Student: How does an antibody hold a surface crowded with arginines and lysines, with hydrophobic side chains lying between them? The target is ribosome-binding factor A from Candidatus Berkelbacteria, and the binder is an antibody Fv.

Target sequence: MSTRRVEKVSALLKRELSELIRNDLSEQFGLITIMDIDITPDFKDAKVYISIFNTEEEDKILKTLEGKTRAYQKVLGDKLRMKFTPHLTFKTDNYQEKVDRVDELLKEIDHGS

Starting design: VH: QVQLQESGAEVMKPGASVKISCKATGYTDGVSFIEWMKQRPGGGLEYIGEIYFYDGVAYYNEKFKGKATFTADTSSNTAYMQLSSLTSEDSAVYYCARDTEDGTYWGQGTTLTVSS VL: DIELTQSPATLSVTPGDSVSLSCRASQSVSNDLHWYQQKSHEPPRLLIKYATTLESGIPSRFSGSGSGTDFTLSINSVETEDFGMYFCGQAKSWVLTFGGGTKLEIK

A model of the two together, with the target as the first chain:
Amino acid sequence: MSTRRVEKVSALLKRELSELIRNDLSEQFGLITIMDIDITPDFKDAKVYISIFNTEEEDKILKTLEGKTRAYQKVLGDKLRMKFTPHLTFKTDNYQEKVDRVDELLKEIDHGS
Amino acid sequence: QVQLQESGAEVMKPGASVKISCKATGYTDGVSFIEWMKQRPGGGLEYIGEIYFYDGVAYYNEKFKGKATFTADTSSNTAYMQLSSLTSEDSAVYYCARDTEDGTYWGQGTTLTVSS
Amino acid sequence: DIELTQSPATLSVTPGDSVSLSCRASQSVSNDLHWYQQKSHEPPRLLIKYATTLESGIPSRFSGSGSGTDFTLSINSVETEDFGMYFCGQAKSWVLTFGGGTKLEIK
């Protein structure tokens, strides 16, 4: 798979999953932001790196997202016409803090805007 | 087999707008994007941008923002590119292409001539 | 944008000759460089993907080499159906870019 195609599909998943999480969880848990989605080249697995404003509820939010993984995968697969939806694994921005910063800067340079 | 059928050749006056269609036929199993390219006579290809068919979200090469607008009609499997404020610089062959997991499939091209 | 510079602009040969076409990128595209053939009034046809991989259905007389910034398309024993335009294109960046082309013509 080309690096370009992986980036395009990651951007697509990021915007659609962000909308799902916002609509589903924002009233209960406040702001949950997707920072980046890291998809394997075979499209079987996706690591979703999130930032949580209400850090006191971090464990509860991660457990809730884990419990909703199958439902989110079905909605994404149906909407995006994906034959096989990647398995979603949610990670906090503390784990991804240093890697996300570099990756985001590189993506901004590549896309120019 | 995936096929793309573009609308026919157009002759337009400067200042007008034109809408080029790209009808997709055939089945794809995965995520596909409709990409648009421009090729002026004797010149190379230029990437204009792309649209994701099912959510209608477009990405534009900065060079073509304000010139090109993409839309999609999922009920007819047709993508559209509108070119606005036409000038002689817009005279070219325009290709749509479908970017899929199995490769890229090109339409036959639409020739646009802008003459006064 | 990543610029691709092709040389020569025109290559005049006799059928049976072997030729090489050059494509240079303004920055590294790794192996994300692809070669296309284009006949008059037709869309581009993919020949070589990822610098070196021959596309299915393309004759083995075509080959590609290079990585990073310098790439070569080679045609061993040019046949009459090979005359036309050849483009390199990079897909490393989201904005696709293409070379200006090399015209392969009969001497």
């Amino acid at each position: 798979m080309s690096t370009r195609r992986v980036e395009k599909v990651s951007a697509l998943l990021k915007r659609e999953l962000s909308e799902l999480i916002r609509n589903d969880l924002s009233e209960q848990f406040g702001l949950i932001t997707i920072m980046d989605i890291d998809i394997t080249p075979d499209f079987k697995d996706a690591k979703v790196y999130i930032s949580i404003f209400n850090t006191e509820e971090e464990d509860k939010i991660l457990k809730t997202l884990e419990g909703k993984t199958r439902a989110y995968q079905k909605v994404l697969g149906d909407k995006l016409r994906m034959k096989f939806t990647p398995h979603l694994t949610f990670k906090t921005d503390n784990y991804q803090e240093k890697v996300d910063r570099v990756d985001e800067l590189l993506k901004e340079i590549d896309h120019g805007s | 087999q995936v096929q793309l059928q573009e609308s026919g050749a157009e002759v337009m006056k400067p200042g007008a707008s034109v809408k080029i269609s790209c009808k997709a036929t055939g089945y794809t199993d995965g995520v596909s994007f409709i990409e648009w390219m421009k090729q002026r006579p004797g010149g190379g290809l230029e990437y204009i941008g792309e649209i994701y068919f099912y959510d209608g979200v477009a990405y534009y090469n900065e060079k073509f923002k304000g010139k090109a607008t993409f839309t999609a009609d999922t009920s007819s499997n047709t993508a559209y590119m509108q070119l606005s404020s036409l000038t002689s610089e817009d005279s070219a062959v325009y290709y749509c292409a479908r970017d899929t997991e199995d490769g890229t499939y090109w339409g036959q091209g639409t020739t646009l001539t802008v003459s006064s | 944008d990543i610029e691709l510079t092709q040389s020569p602009a025109t290559l005049s040969v006799t059928p049976g000759d072997s030729v090489s076409l050059s494509c240079r990128a303004s920055q590294s595209v790794s192996n994300d460089l692809h070669w296309y053939q284009q006949k008059s009034h037709e869309p581009p046809r993919l020949l070589i993907k990822y610098a070196t991989t021959l596309e299915s259905g393309i004759p083995s007389r075509f080959s590609g080499s290079g990585s990073g910034t310098d790439f070569t398309l080679s045609i061993n024993s040019v046949e009459t159906e090979d005359f036309g335009m050849y483009f390199c294109g990079q897909a490393k960046s989201w904005v696709l870019t293409f070379g200006g082309g090399t015209k392969l013509e009969i001497k």

Tutor: It has to make up for the water those charges lose on burial while fitting the shape around them. Every structure and binding outcome here is a computer prediction, not a measurement. Binder residues are marked heavy or light, and numbering runs sequentially along each chain. Each round edits the template, meaning the best design so far.

Student: The first round is heavy F33I. Heavy Phe33, in CDR-H1, rests against the target's Lys8 and Val9. Would the edit strengthen the binder's grip?

Tutor: No, the predicted grip is far weaker. No reliable bound arrangement emerges, so the new contacts are unknown. Perhaps a branched isoleucine cannot cover this stretch of helix as a flat ring does.

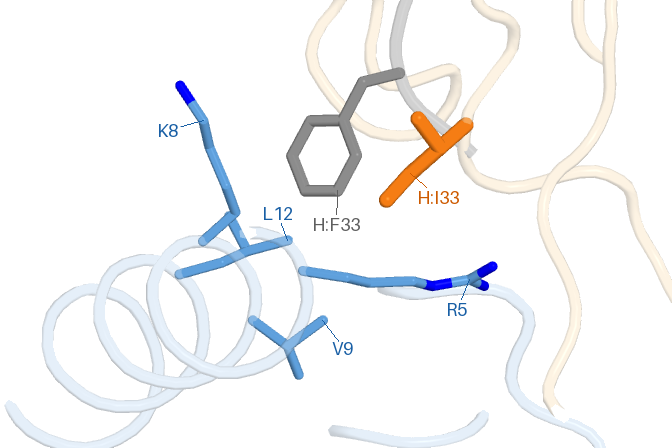
Heavy F33I, with the old side chain in gray, the new one in orange and target Arg5, Lys8, Val9 and Leu12 in blue. The close-ups each come from a single predicted structure, whose polar contacts are dashed; the description keeps to bonds found in a majority of the models.

Student: Light Leu96, in CDR-L3, touches target Arg4. True or false: relative to the template, light L96P would favor binding.

Tutor: False; it is expected to disfavor binding. Proline still touches target Arg4, but light Ser93 loses its backbone hydrogen bond to that residue. Proline may reshape the loop, at a cost that new bonds from heavy Tyr47 and light Asp32 do not repay.

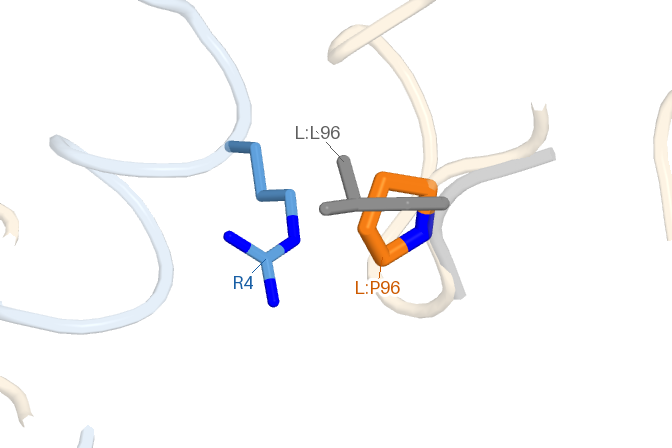
Light L96P beside target Arg4.

Student: Heavy Asp99, in CDR-H3, forms salt bridges with target Arg5 and Lys8, plus a backbone hydrogen bond to Arg5. Is heavy D99N favorable or unfavorable for binding?

Tutor: Strongly unfavorable, as predicted, and the complex is too uncertain to read contacts from. Asparagine keeps roughly the same shape, which points to the missing negative charge as the cause.

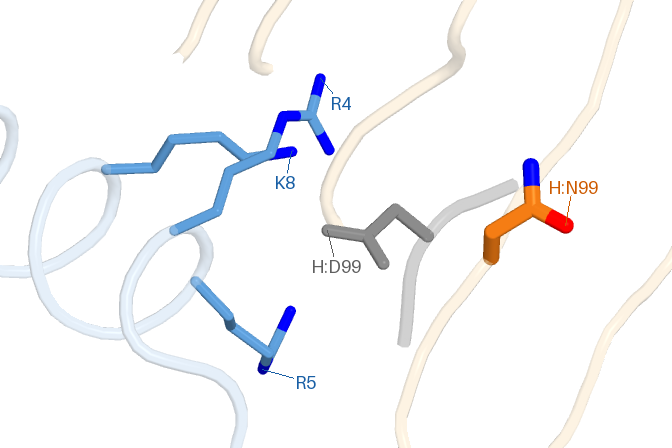
Heavy D99N laid onto the earlier design's pose, with target Arg4, Arg5 and Lys8.

Student: Heavy Val57, in CDR-H2, lies against target Arg15. Would heavy V57K tighten the grip?

Tutor: No, it greatly weakens the modelled grip. Lysine still meets target Arg15 but brings a positive charge close to it, so repulsion is the likely reason.

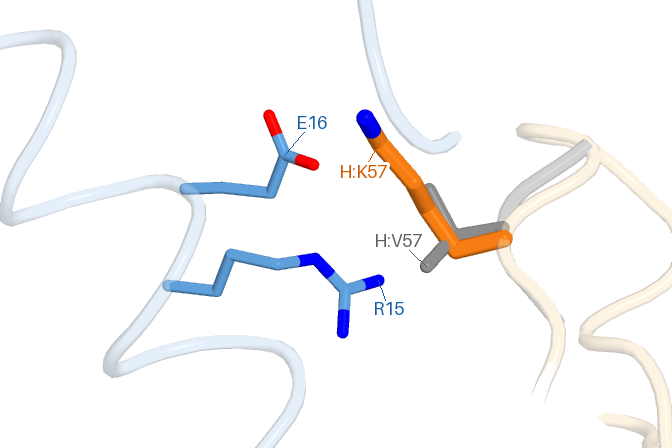
Heavy V57K near target Arg15 and Glu16, with the old binder laid onto the new pose.

Student: Heavy Thr100, in CDR-H3, only grazes target Arg5. True or false: heavy T100W would favor binding.

Tutor: False; predicted binding falls sharply. The new residue makes a backbone hydrogen bond to target Arg5, but heavy Asp99 loses its bridge to target Lys8, and heavy Tyr52 lets go of target Leu80. The bulky ring probably shifts how the partners sit together.

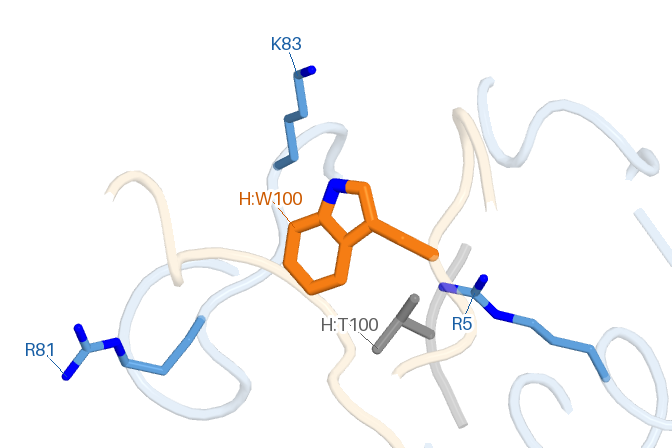
Heavy T100W with target Arg5, Arg81 and Lys83.

Student: Heavy Tyr27, in CDR-H1, has no lasting contact with the target. State whether heavy Y27W is favorable or unfavorable.

Tutor: Favorable in the prediction, and this design becomes the template. Tryptophan makes no lasting contact either, but heavy Val31 now reaches target Phe43. An indirect effect on the loop's shape is plausible, though the contacts do not establish it.

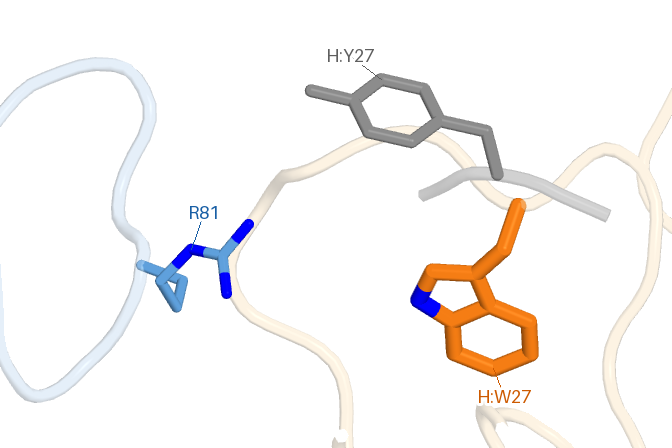
Heavy Y27W with target Arg81.

Student: In this template, heavy Tyr54 of CDR-H2 leans on target Leu80 and Arg81. Would heavy Y54W strengthen the hold?

Tutor: No, the computed hold is much weaker. Tryptophan touches the same residues, while heavy Asp55 loses contact with target Glu16. That hardly explains so large a drop; the wider ring may fit this spot less well.

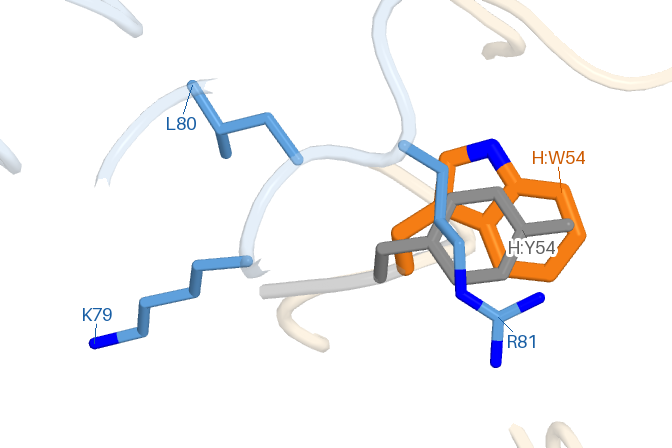
Heavy Y54W beside target Lys79, Leu80 and Arg81.

Student: Next door, heavy Asp55 forms a salt bridge with target Arg15 and sits against the like-charged Glu16. True or false: heavy D55E would favor binding.

Tutor: False; it is predicted to disfavor binding heavily. Glutamate reaches target Lys79 and Leu80 but gives up the Arg15 bridge while staying close to Glu16. The extra methylene seems to carry the charge away from its partner without relieving the repulsion.

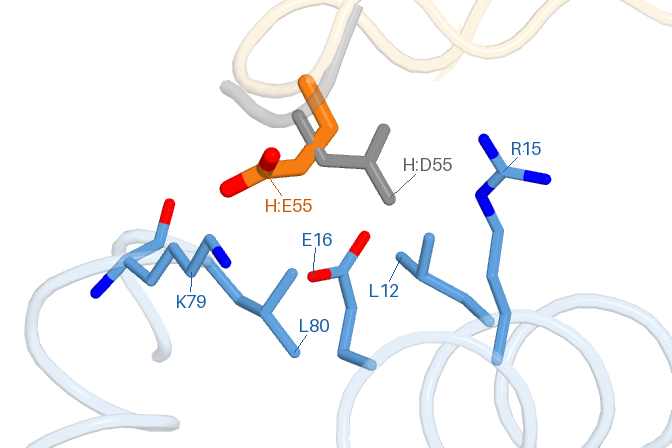
Heavy D55E among target Arg15, Glu16, Lys79 and Leu80.

Student: Heavy Glu35, in CDR-H1, pairs with the charges of target Arg4 and Lys8. Is heavy E35Q favorable or unfavorable?

Tutor: Very unfavorable for modelled binding. Glutamine only brushes those residues, and the salt bridges are gone. Since its size is similar, charge is probably what matters, and a new bridge from heavy Asp102 to target Lys83 does not compensate.

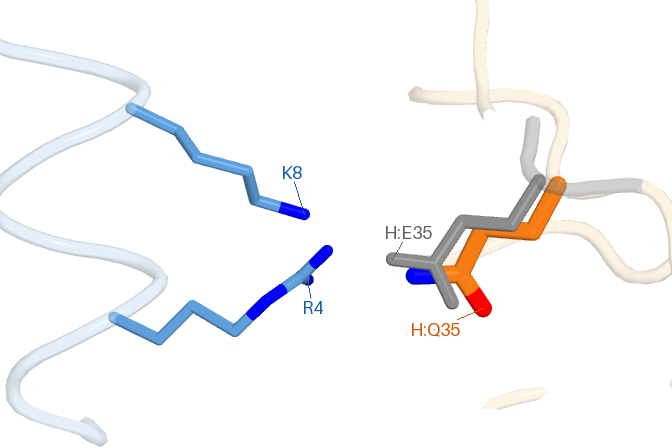
Heavy E35Q facing target Arg4 and Lys8.

Student: Back to heavy Asp55, bridged to target Arg15 and close to Glu16. Would reversing its charge with heavy D55R strengthen the grip?

Tutor: No, the expected grip is far weaker. Arginine does form a salt bridge with target Glu16, but it has none with Arg15 and approaches the positive Lys79. As with glutamate, losing the Arg15 pairing may be the main cost, though both edits also part heavy Val31 from target Phe43 and heavy Tyr54 from target Leu80.

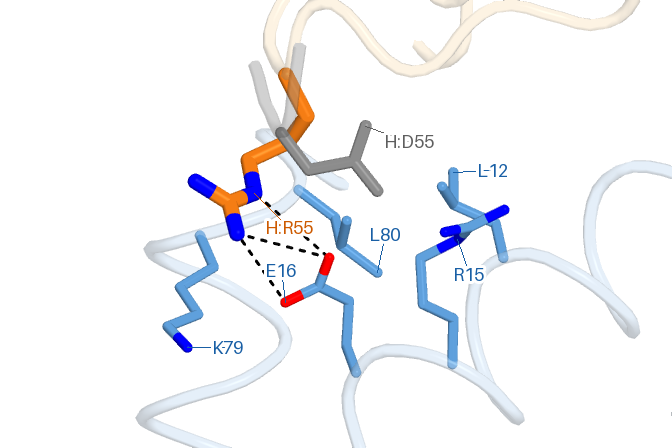
Heavy D55R among target Arg15, Glu16, Lys79 and Leu80.

Student: Heavy Asp29, in CDR-H1, only skims target Arg81 and Lys83 in the template. True or false: heavy D29P would favor binding.

Tutor: False; predicted binding is about the same, so the template keeps aspartate. Proline makes only glancing contact with target Lys83. Apparently an acid with no firm partner contributes little.

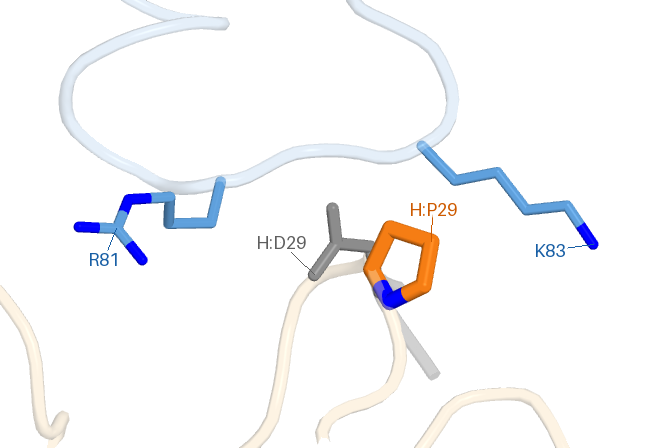
Heavy D29P near target Arg81 and Lys83.

Student: Heavy Asp99 still bridges target Arg5 and Lys8. State whether heavy D99Q is favorable or unfavorable.

Tutor: Unfavorable, by the prediction. Glutamine hydrogen-bonds to target Lys8, but the salt bridges and the backbone bond to Arg5 disappear. Both amides tried here suggest that the charge matters. A new bridge from heavy Glu101 to target Lys83 may soften the loss this time.

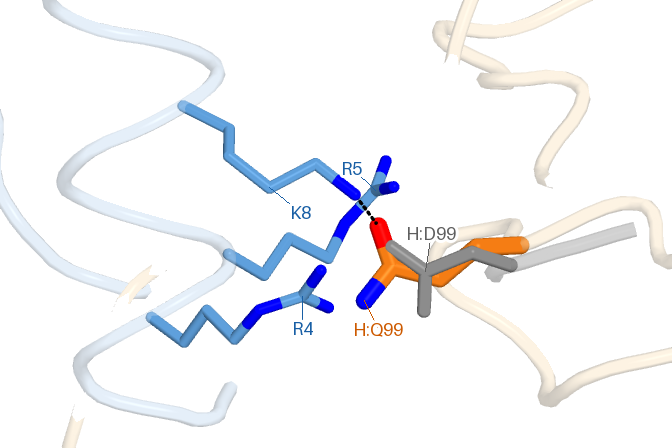
Heavy D99Q with target Arg4, Arg5 and Lys8.

Student: Heavy Tyr52, in CDR-H2, nestles against target Leu12 and Leu80 and hydrogen-bonds to the Leu80 backbone. Would heavy Y52N improve the grip?

Tutor: No, it loosens the computed grip a great deal. Asparagine still touches target Leu12 but loses Leu80 altogether. It is probably too short and polar to span the leucines and reach that backbone.

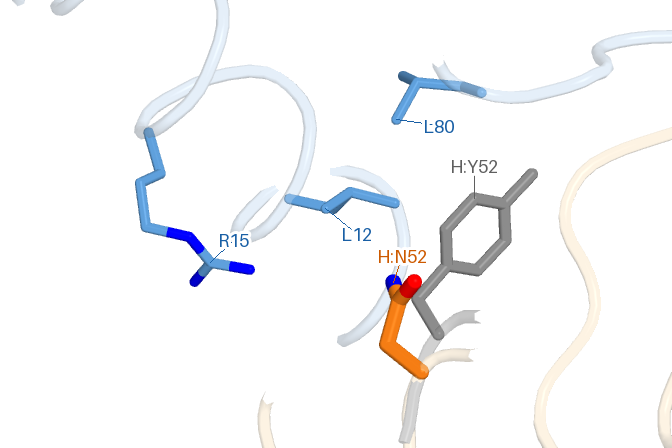
Heavy Y52N beside target Leu12, Arg15 and Leu80.

Student: Heavy Glu101, in CDR-H3, has only faint contact with target Arg5. True or false: heavy E101P would favor binding.

Tutor: False; binding is predicted to suffer badly. Proline has the same faint contact, so the contacts do not explain the result. It may constrain the loop that carries heavy Asp99, or the lost charge may matter at a distance.

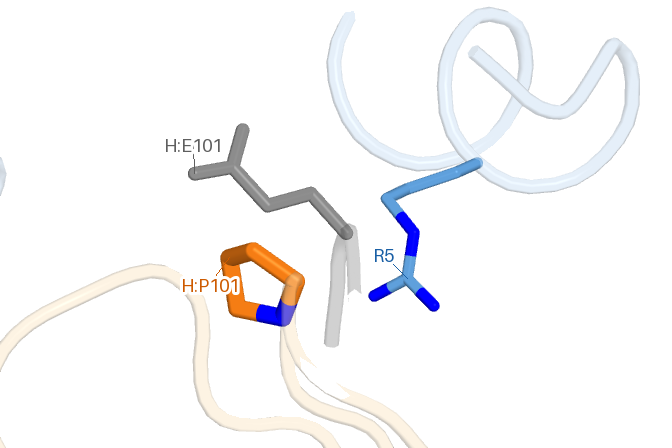
Heavy E101P near target Arg5.

Student: Light Ala91, in CDR-L3, just brushes target Arg4. Is light A91D favorable or unfavorable?

Tutor: Unfavorable, as modelled. Aspartate hydrogen-bonds to target Ser2 without bridging to Arg4, and light Trp94 loses contact with target Ala11. Heavy Glu35 and Glu50 already pair with that arginine, so another acid may gain too little to pay for shedding its water.

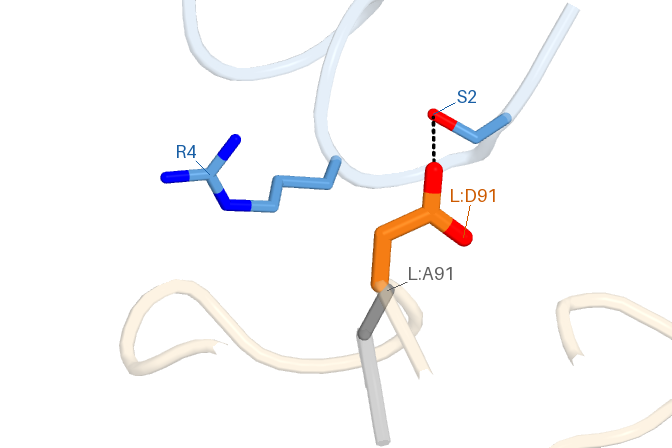
Light A91D with target Ser2 and Arg4.

Student: Heavy Val31, in CDR-H1, touches target Phe43 and Met82 and makes a backbone hydrogen bond to Arg5. Would heavy V31L strengthen the grip?

Tutor: Yes, it strengthens predicted binding, and the edit joins heavy Y27W in the template. Leucine keeps those contacts and also reaches target Val9. Its longer side chain probably fills this hydrophobic patch more completely.

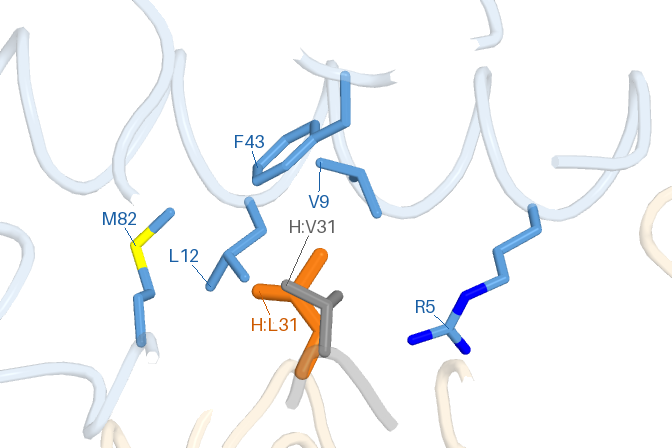
Heavy V31L among target Arg5, Val9, Phe43 and Met82.

Student: Heavy Glu50, in CDR-H2, forms salt bridges with target Arg4 and Lys8 and lies along the lysine. True or false: heavy E50Y would favor binding.

Tutor: False; it is expected to disfavor binding. Tyrosine stays against target Lys8, but the bridges vanish, and light Trp94 loses its packing against target Glu7, Lys8 and Ala11. The ring seems both to remove a useful charge and to disturb a neighbor.

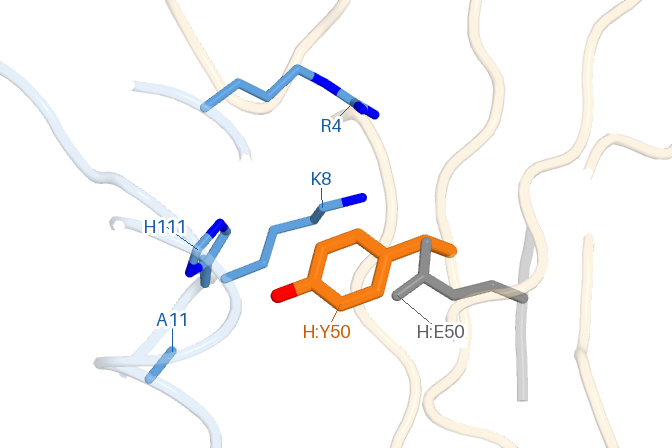
Heavy E50Y with target Arg4, Lys8 and Ala11.

Student: Heavy Tyr54 still rests on target Leu80 and Arg81. State whether heavy Y54S is favorable or unfavorable.

Tutor: Highly unfavorable in the prediction. Serine instead hydrogen-bonds to target Glu16 and touches Lys79, while heavy Tyr52 loses its hold on target Leu80. With both a larger and a smaller residue faring poorly, tyrosine's particular shape appears to seat this loop.

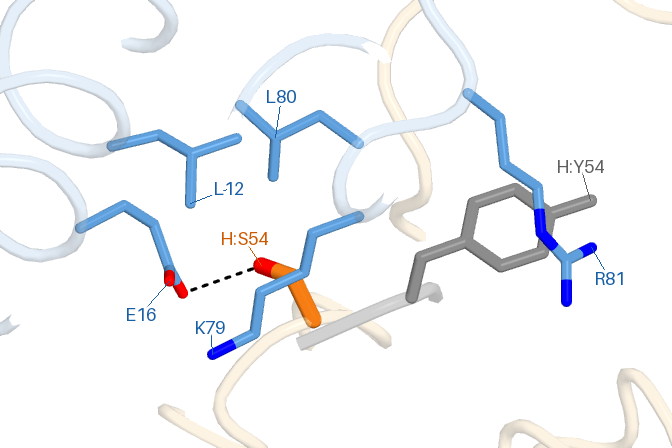
Heavy Y54S among target Glu16, Lys79, Leu80 and Arg81.

Student: Which design comes out best overall?

Tutor: The one carrying heavy Y27W and V31L. It is predicted to bind far better than the start, and its interface is modelled with confidence.

Final design: VH: QVQLQESGAEVMKPGASVKISCKATGWTDGLSFIEWMKQRPGGGLEYIGEIYFYDGVAYYNEKFKGKATFTADTSSNTAYMQLSSLTSEDSAVYYCARDTEDGTYWGQGTTLTVSS VL: DIELTQSPATLSVTPGDSVSLSCRASQSVSNDLHWYQQKSHEPPRLLIKYATTLESGIPSRFSGSGSGTDFTLSINSVETEDFGMYFCGQAKSWVLTFGGGTKLEIK

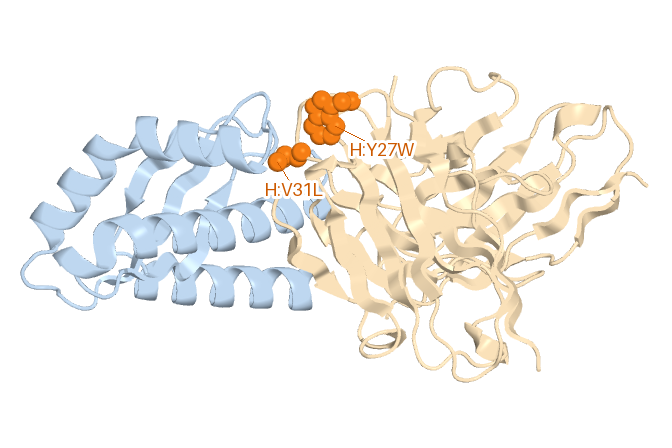
The whole final complex, with the target in pale blue, the binder in pale orange and the side chains from heavy Y27W and V31L as orange spheres.

Student: So what does this target want from a binder?

Tutor: The predictions favor precisely placed acids: heavy Glu35 and Glu50 for target Arg4 and Lys8, heavy Asp99 for target Arg5 and Lys8, and the short heavy Asp55 for target Arg15.

Around those charges, they favor close-fitting hydrophobic and aromatic side chains. Heavy Leu31 meets target Val9, Phe43 and Met82, heavy Phe33 covers target Lys8 and Val9, and heavy Tyr52 and Tyr54 together hold target Leu12, Leu80 and Arg81. Light Ser93, Trp94 and Leu96 gather around target Arg4, and heavy Trp27 seems to help indirectly.

They argue against neutralizing the paired acids, putting a positive charge beside target Arg15, resizing the contacting aromatics, adding tryptophan's bulk at heavy position 100, or placing proline at heavy 101 or light 96. Even on so basic a surface, an extra acid need not help, and a new contact seldom appears to repay the loss of a well-placed one.